The target is a ParB/Sulfiredoxin domain-containing protein from Burkholderiales.

Target sequence: MREERLDPLLVQLVAQGATLEESHRDGRRYTLIAGHQRLPISAVLGVKLEREGHIRPLCRLSSKTLWVASN

Starting antibody Fv, with each chain numbered sequentially: VH: EVQLLESGGGLVQPGGSLRLSCAASGFTFGLYLMSWVRQAPGKGLEWVSTIESFNNKTYDAESVKGRFTISRDNSKNTLYLQMNSLRAEDTAVYYCAKIDVNFYDPDSESALRPWGQGTLVTVSS VL: QSALTQPRSVSGSPGQSVTISCTGTRSDIEDNDYISWYQQHPGKAPKVIIYDVSYRSSGVPDRFSGSKSGNTASLTISGLQAEDEADYYCSARVLTKFLFGGGTKVTVL

Structure prediction before any mutation:
Amino acid sequence: MREERLDPLLVQLVAQGATLEESHRDGRRYTLIAGHQRLPISAVLGVKLEREGHIRPLCRLSSKTLWVASN
Amino acid sequence: EVQLLESGGGLVQPGGSLRLSCAASGFTFGLYLMSWVRQAPGKGLEWVSTIESFNNKTYDAESVKGRFTISRDNSKNTLYLQMNSLRAEDTAVYYCAKIDVNFYDPDSESALRPWGQGTLVTVSS
Amino acid sequence: QSALTQPRSVSGSPGQSVTISCTGTRSDIEDNDYISWYQQHPGKAPKVIIYDVSYRSSGVPDRFSGSKSGNTASLTISGLQAEDEADYYCSARVLTKFLFGGGTKVTVL
Repeated sequence: MREERLDPLLVQLVAQGATLEESHRDGRRYTLIAGHQRLPISAVLGVKLEREGHIRPLCRLSSKTLWVASN
Repeated sequence: EVQLLESGGGLVQPGGSLRLSCAASGFTFGLYLMSWVRQAPGKGLEWVSTIESFNNKTYDAESVKGRFTISRDNSKNTLYLQMNSLRAEDTAVYYCAKIDVNFYDPDSESALRPWGQGTLVTVSS
Repeated sequence: QSALTQPRSVSGSPGQSVTISCTGTRSDIEDNDYISWYQQHPGKAPKVIIYDVSYRSSGVPDRFSGSKSGNTASLTISGLQAEDEADYYCSARVLTKFLFGGGTKVTVL
């Protein structure tokens, strides 16, 4: 029942150069890619990162969008 | 069952070194940030060090910076704390703890959960 | 010296309520959602009982509640029971670092 808020830690990870992969196939699915690791991110947090201006699109493909830190 | 088990504590003289280990099981170790927290006898909890899951970036308390080094080996599900230049004030039970932050799992608690049972380090002449 | 200030001890009779305060800075408490409380019985590791200010950890009875107002977080134990006698620590997670209060001993009279 907790409202899902943007954890500043997630914002920091994105700012450190992690890439966010958005899959379009089965709804919005976001994956944070940092070094050799892949971490699934809730769709709510993925949308909030975009809405609050923390990520920008790097490229758009037919089945996915890659996002990087704004700035 | 998620479990953390510390080892490597003991008696050491001031100026000495010790390496602590924390064996992890029951979860995907490489996905979680990990911390060491210590507690001197009869005293409160003091955060010591944190290591990130992705890039092994580390963060140390000022009281241990330059003397202690947190590290991890994800292939062995093990967290380490290398303690050098030990002082009497480093005497404490050292706990390994998982930072229960998972940006996909709504059941994560964003706190230190679980904790190991601790390993005692005594720095005495 | 602890980054967060807690009373050293509080006491109550069985069935009563006790409240433990935890005071910090605006950035550590008022503007921070990641406030937790840990219970520690003698000789045992700490165990989280409250996270995100007011949410009970899995398996924690509903007589434990958390709140905050301004720079002060509070843990309230209602319906005090003998097994609640323990040390309690508040904590603030700031990114990857943890601040702790000095701890409060709860005594059940």

All structures and binding outcomes here are computed predictions, with no affinity measurements behind them.

## Light 96

Is the light T96G variant predicted to bind worse than the starting design, our current lead? Yes, it is worse. Light Thr96, in CDR-L3, only grazes target Leu9 and Gln12, yet with glycine the model finds no reliable pose. So faint a contact hardly explains the loss; glycine may make the loop too flexible.

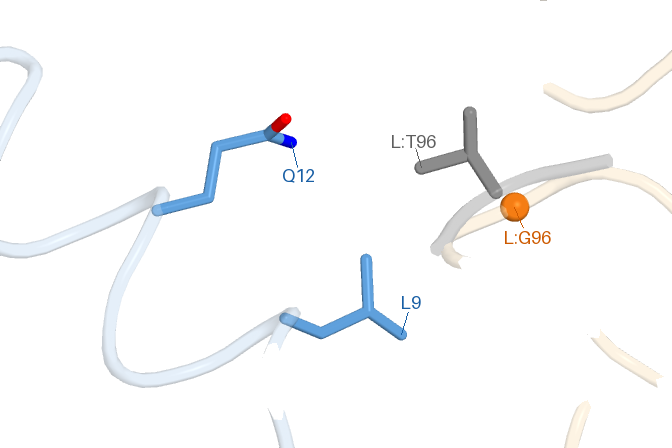
Light T96G near target Leu9 and Gln12, with the old side chain gray, the new one orange and target residues blue. Here and below, any dashes link polar atoms that lie close in one sampled model; the text goes by what most predictions agree on, which may be fewer bonds.

## Heavy 103, light 34 and 55

Does heavy F103Y/light Y34D/light Y55F improve predicted binding? No, it binds far worse, with no dependable pose. In the lead, heavy Phe103 of CDR-H3 nestles among target Asp7, Leu9, Leu10, Leu39, Ile41 and Leu45, and its backbone hydrogen-bonds to that of Ser42. Light Tyr34 rests on target Asp7 and Pro8, and light Tyr55 on Arg2. A hydroxyl in the greasy pocket could be costly, as could a carboxylate beside target Asp7, but their effects cannot be separated.

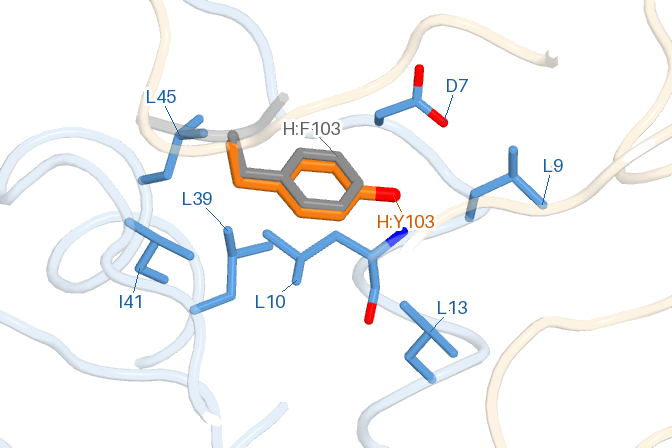
Heavy F103Y among target Asp7, Leu9, Leu10, Leu13, Leu39, Ile41 and Leu45.

## Heavy 52 and 57, light 95

Does heavy E52S/heavy K57T/light L95F retain less predicted affinity than the current lead? Yes, it retains less. Light Phe95 meets target Pro8 and Gln12 just as leucine did. In CDR-H2, the shorter heavy Ser52 and Thr57 give up faint contacts with the target helix around Gln16, and heavy Asn55 loses its hydrogen bond to that glutamine. Lost reach may matter, though no substitution can be singled out.

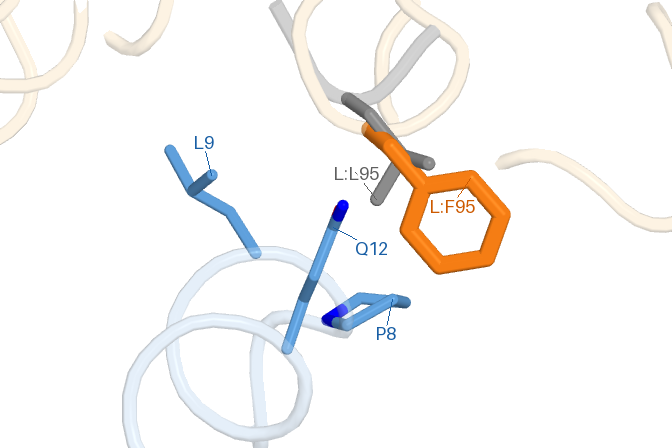
Light L95F beside target Pro8, Leu9 and Gln12.

## Heavy 103

Would heavy F103L hurt how the binder sticks? Yes, it is predicted to hurt badly, and no convincing pose emerges. Leucine is hydrophobic too, so greasiness alone seems insufficient. The pocket around target Leu9, Leu10 and Ile41 probably needs the size and flat shape of the phenyl ring.

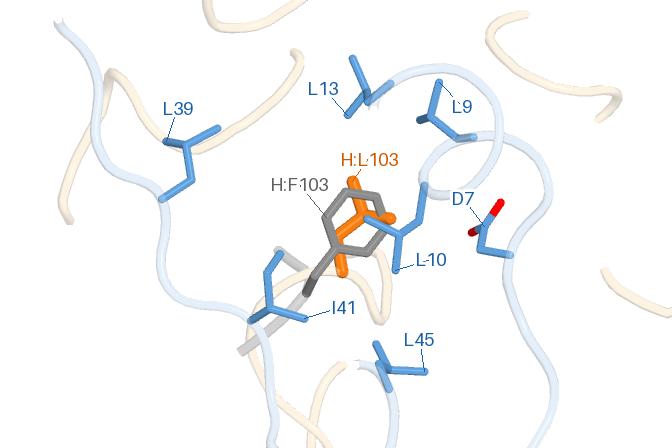
Heavy F103L among target Asp7, Leu9, Leu10, Leu13, Leu39, Ile41 and Leu45.

## Light 33

How does predicted binding shift, if at all, with light D33Q? It hardly shifts, and the current lead stays. Glutamine in CDR-L1 still lies against target Arg5 but loses the aspartate's salt bridge, while heavy Leu33 picks up target Leu9. The salt bridge appears dispensable, perhaps because water competes for these charges.

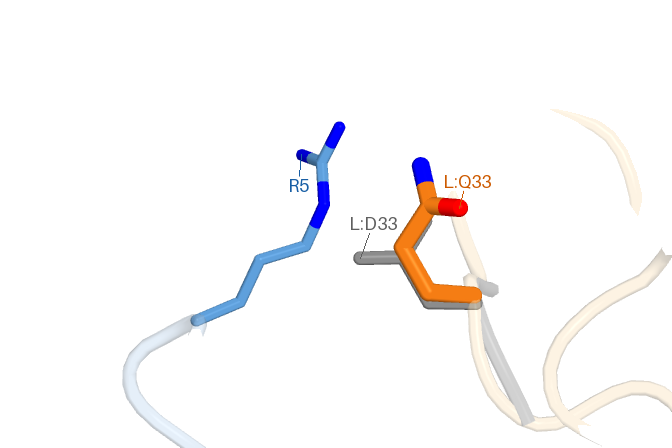
Light D33Q beside target Arg5.

## Heavy 53

Would heavy S53L be expected to compromise the binder's hold? No, the predicted hold tightens, and this variant becomes the current lead. Serine only brushed target Gln37, whereas leucine settles against Leu39 on a target strand, a contact heavy Phe54 gives up. Heavy Leu33 also reaches target Leu9, and heavy Glu52 gains a hydrogen bond to target Gln12 as heavy Asn55 loses its bond to Gln16. Better hydrophobic cover of the strand plausibly drives the gain.

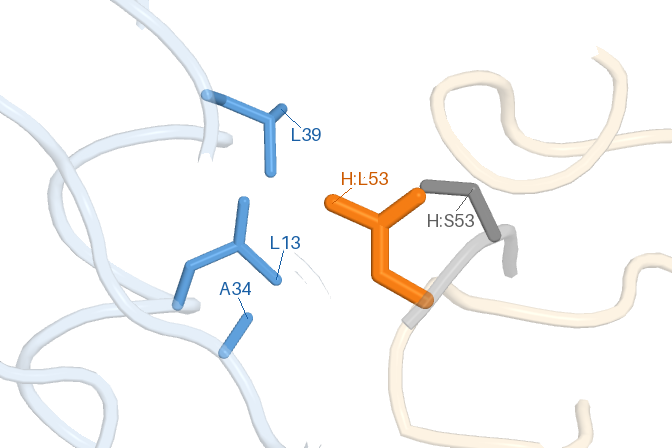
Heavy S53L near target Leu13, Ala34 and Leu39.

## Heavy 52, light 55 and 96

Is heavy E52D/light Y55F/light T96V a worse binder than the current lead in the model? Yes, it is worse. Heavy Glu52 hydrogen-bonded to target Gln12 and leaned on Leu13; the shorter aspartate merely skims Leu13 and Gln16. Light Phe55 keeps target Arg2, and light Val96 stays as peripheral as threonine. The shortened acid is the visible change, but either lost hydroxyl could also contribute.

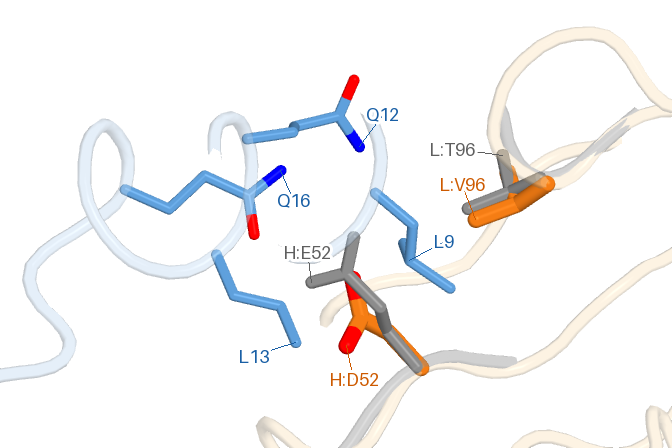
Heavy E52D and light T96V near target Leu9, Gln12, Leu13 and Gln16.

## Light 52

Does light D52E make the modelled binding stronger? Yes, it goes up, and the variant becomes the current lead. Both acids in CDR-L2 form salt bridges with target Arg2 and Arg5, but the close side-chain contact moves from Arg5 to Arg2. The extra methylene may let glutamate meet the two arginines with less strain.

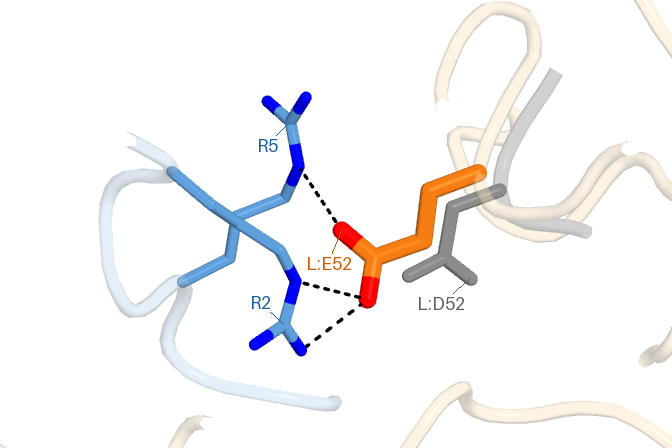
Light D52E beside target Arg2 and Arg5.

## Heavy 31

Does heavy L31D leave less predicted affinity than the current lead has? No, it retains about the same, and the lead is unchanged. Aspartate in CDR-H1 touches target Leu39 as leucine did. The backbone of heavy Gly30 gains a hydrogen bond to target Gln37, while heavy Leu53 slips off Leu39. These changes may offset each other.

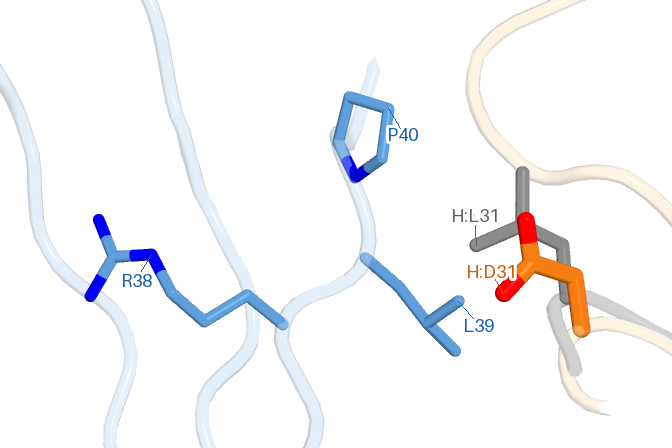
Heavy L31D near target Arg38, Leu39 and Pro40.

## Light 95

Would light L95G weaken the binder's grip? Yes, it is predicted to. Light Leu95 covered target Pro8 at the start of the helix, and glycine makes no lasting contact. Light Tyr34 picks up Pro8, but heavy Phe54 loses target Leu32. A hydrophobic side chain here probably helps seat the binder.

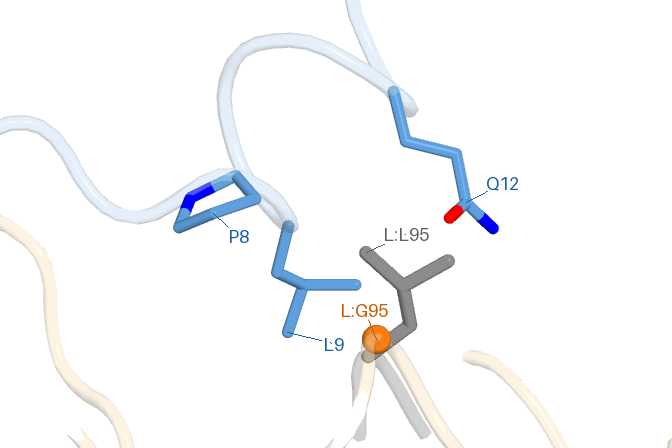
Light L95G near target Pro8, Leu9 and Gln12.

## Heavy 33 and 52, light 52

Which way does predicted binding move with heavy L33F/heavy E52L/light E52D? It moves sharply downward. Heavy Phe33 adds target Leu13 to its Leu9 contact, but heavy Leu52 cannot make glutamate's hydrogen bonds to target Gln12 and Gln16. Light Asp52 keeps a salt bridge only with target Arg2, losing Arg5. Heavy Phe54 also trades target Leu32 for Gly35. The polar losses may outweigh the added contacts, though only the light-chain exchange has been compared alone, and that favored glutamate.

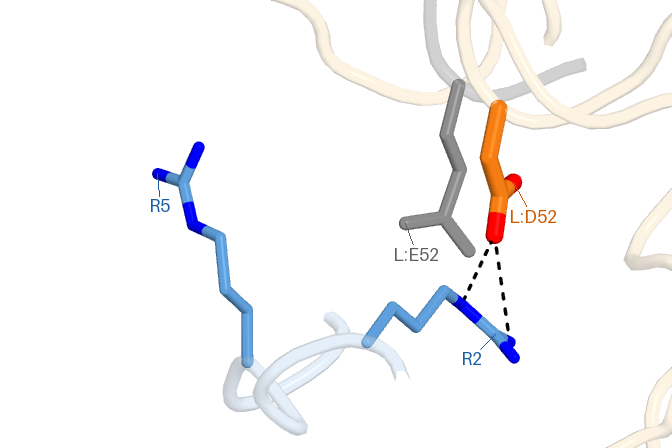
Light E52D beside target Arg2 and Arg5.

## Light 96 again

Would light T96I be likely to loosen the hold? Yes, the predicted hold is weaker. Isoleucine presses against target Leu9, which threonine only grazed, and the heavy Gly30 backbone gains its bond to target Gln37. These contacts do not explain the decline. Since glycine also fared worse, threonine's modest size and hydroxyl may suit the loop itself.

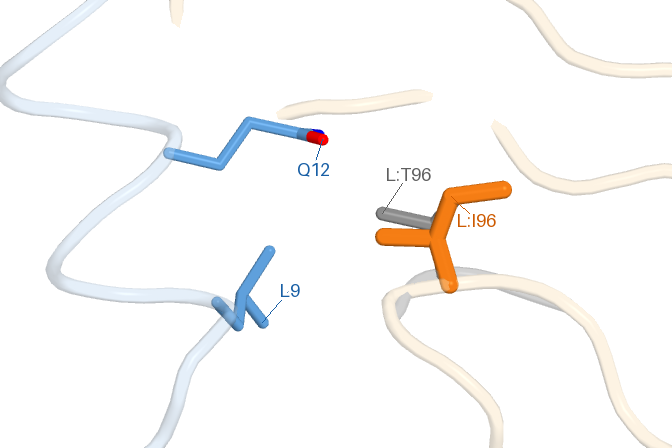
Light T96I near target Leu9 and Gln12.

## Heavy 31, 33 and 99

Is heavy L31D/L33Y/I99L predicted to bind worse than the current lead? No, it is better, and it becomes the current lead. Heavy Tyr33 spans target Leu9 and Leu13, where leucine reached only Leu9. Heavy Asp31 keeps target Leu39, and heavy Leu99 makes a faint new contact with Leu9. Elsewhere in the heavy chain, Gly30 bonds to target Gln37, Phe54 reaches target Ala18 and Val101 meets target Leu9, although Glu52 loses its bond to target Gln12. L31D alone was neutral, which points toward the other substitutions or the combination.

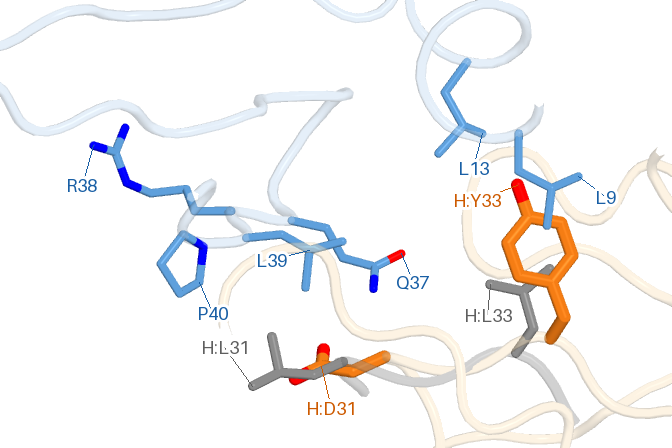
Heavy L31D and L33Y near target Leu9, Leu13, Gln37 and Leu39.

## Heavy 54, light 93 and 96

Does heavy F54W/light R93G/light T96R raise predicted binding? No, it falls steeply, and the model settles on no trustworthy pose. In the lead, heavy Phe54 fits among target Leu13, Ala18, Leu32, Ala34, Gln37 and Leu39, where tryptophan may be too bulky. Light Gly93 cannot supply arginine's salt bridge to target Asp7 or its contact with Leu9, and light Arg96 would bring a charge near that leucine. Any of these could be responsible.

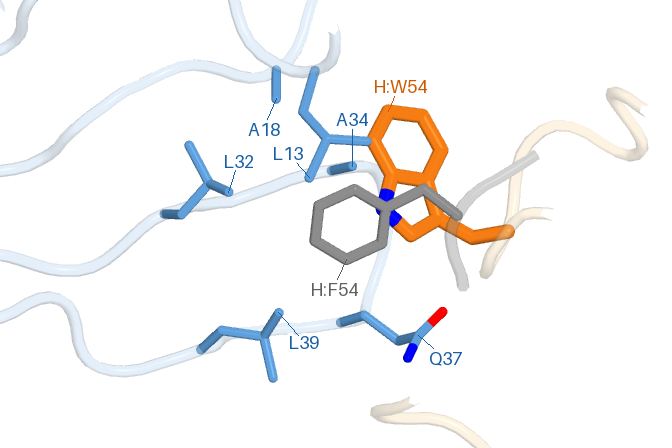
Heavy F54W, with the variant laid onto the earlier design's pose, among target Leu13, Ala18, Leu32, Ala34, Gln37 and Leu39.

## Heavy 33

Does heavy Y33L retain less computed affinity than the current lead? Yes, it retains less. Leucine keeps target Leu9 but no longer reaches Leu13. Heavy Phe54, Lys57 and Val101 also lose target Ala18, Gln16 and Leu9, respectively. This reversal isolates tyrosine's contribution and suggests that its ring both covers the helix and helps position neighboring loops.

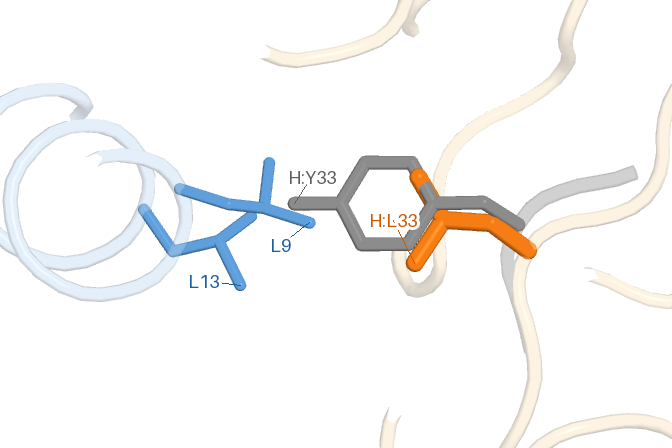
Heavy Y33L beside target Leu9 and Leu13.

## Heavy 54

Would heavy F54K harm the binder's hold? Yes, it is predicted to do great harm. Lysine keeps only target Gln37, abandoning the hydrophobic patch between helix and strands. Heavy Gly30 loses its bond to that glutamine, and heavy Lys57 and Tyr59 both lose target Gln16. A flexible, charged side chain is probably a poor replacement for a ring among leucines and alanines.

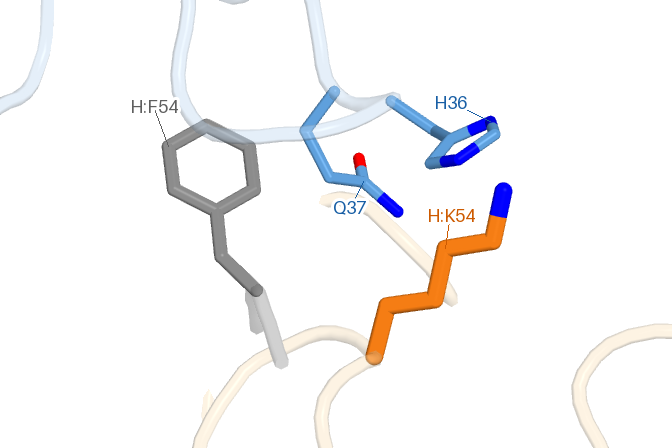
Heavy F54K near target His36 and Gln37, with the old binder laid onto the new pose.

## What the target wants

The best design overall carries heavy L31D/L33Y/S53L/I99L and light D52E. It is predicted to bind far better than the start, with a confidently modelled interface.

Final sequence: VH: EVQLLESGGGLVQPGGSLRLSCAASGFTFGDYYMSWVRQAPGKGLEWVSTIELFNNKTYDAESVKGRFTISRDNSKNTLYLQMNSLRAEDTAVYYCAKLDVNFYDPDSESALRPWGQGTLVTVSS VL: QSALTQPRSVSGSPGQSVTISCTGTRSDIEDNDYISWYQQHPGKAPKVIIYEVSYRSSGVPDRFSGSKSGNTASLTISGLQAEDEADYYCSARVLTKFLFGGGTKVTVL

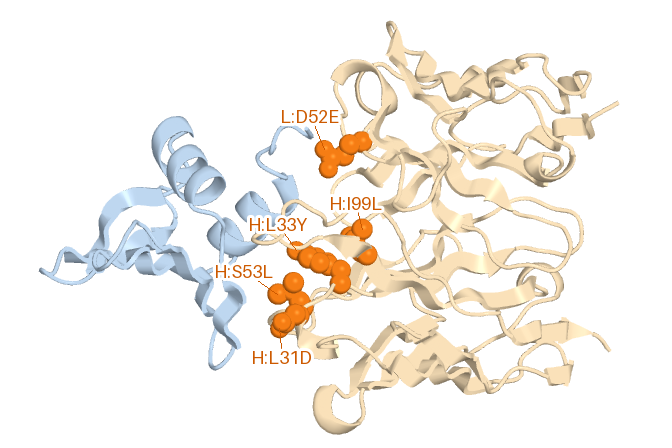
The final complex, with the target pale blue, the binder pale orange and side chains that differ from the start shown as orange spheres.

The predictions favor two phenylalanine anchors: heavy Phe103 in the pocket around target Leu9, Leu10, Ile41 and Leu45, and heavy Phe54 on the patch around target Leu13, Leu32 and Ala34. Around them, they favor heavy Tyr33 across target Leu9 and Leu13, heavy Leu53 against target Leu39, and light Leu95 over target Pro8.

At the target's charged N-terminal loop, they favor glutamate at light 52 for Arg2 and Arg5. Light Arg93, paired with target Asp7, and heavy Glu52, near the target helix, seem worth keeping, although neither was changed alone. Light 33 tolerates glutamine, and heavy 31 takes leucine or aspartate.

The predictions disfavor leucine at heavy 103, lysine at heavy 54, glycine at light 95, and glycine or isoleucine in place of light Thr96, where even an added contact came with weaker modelled binding.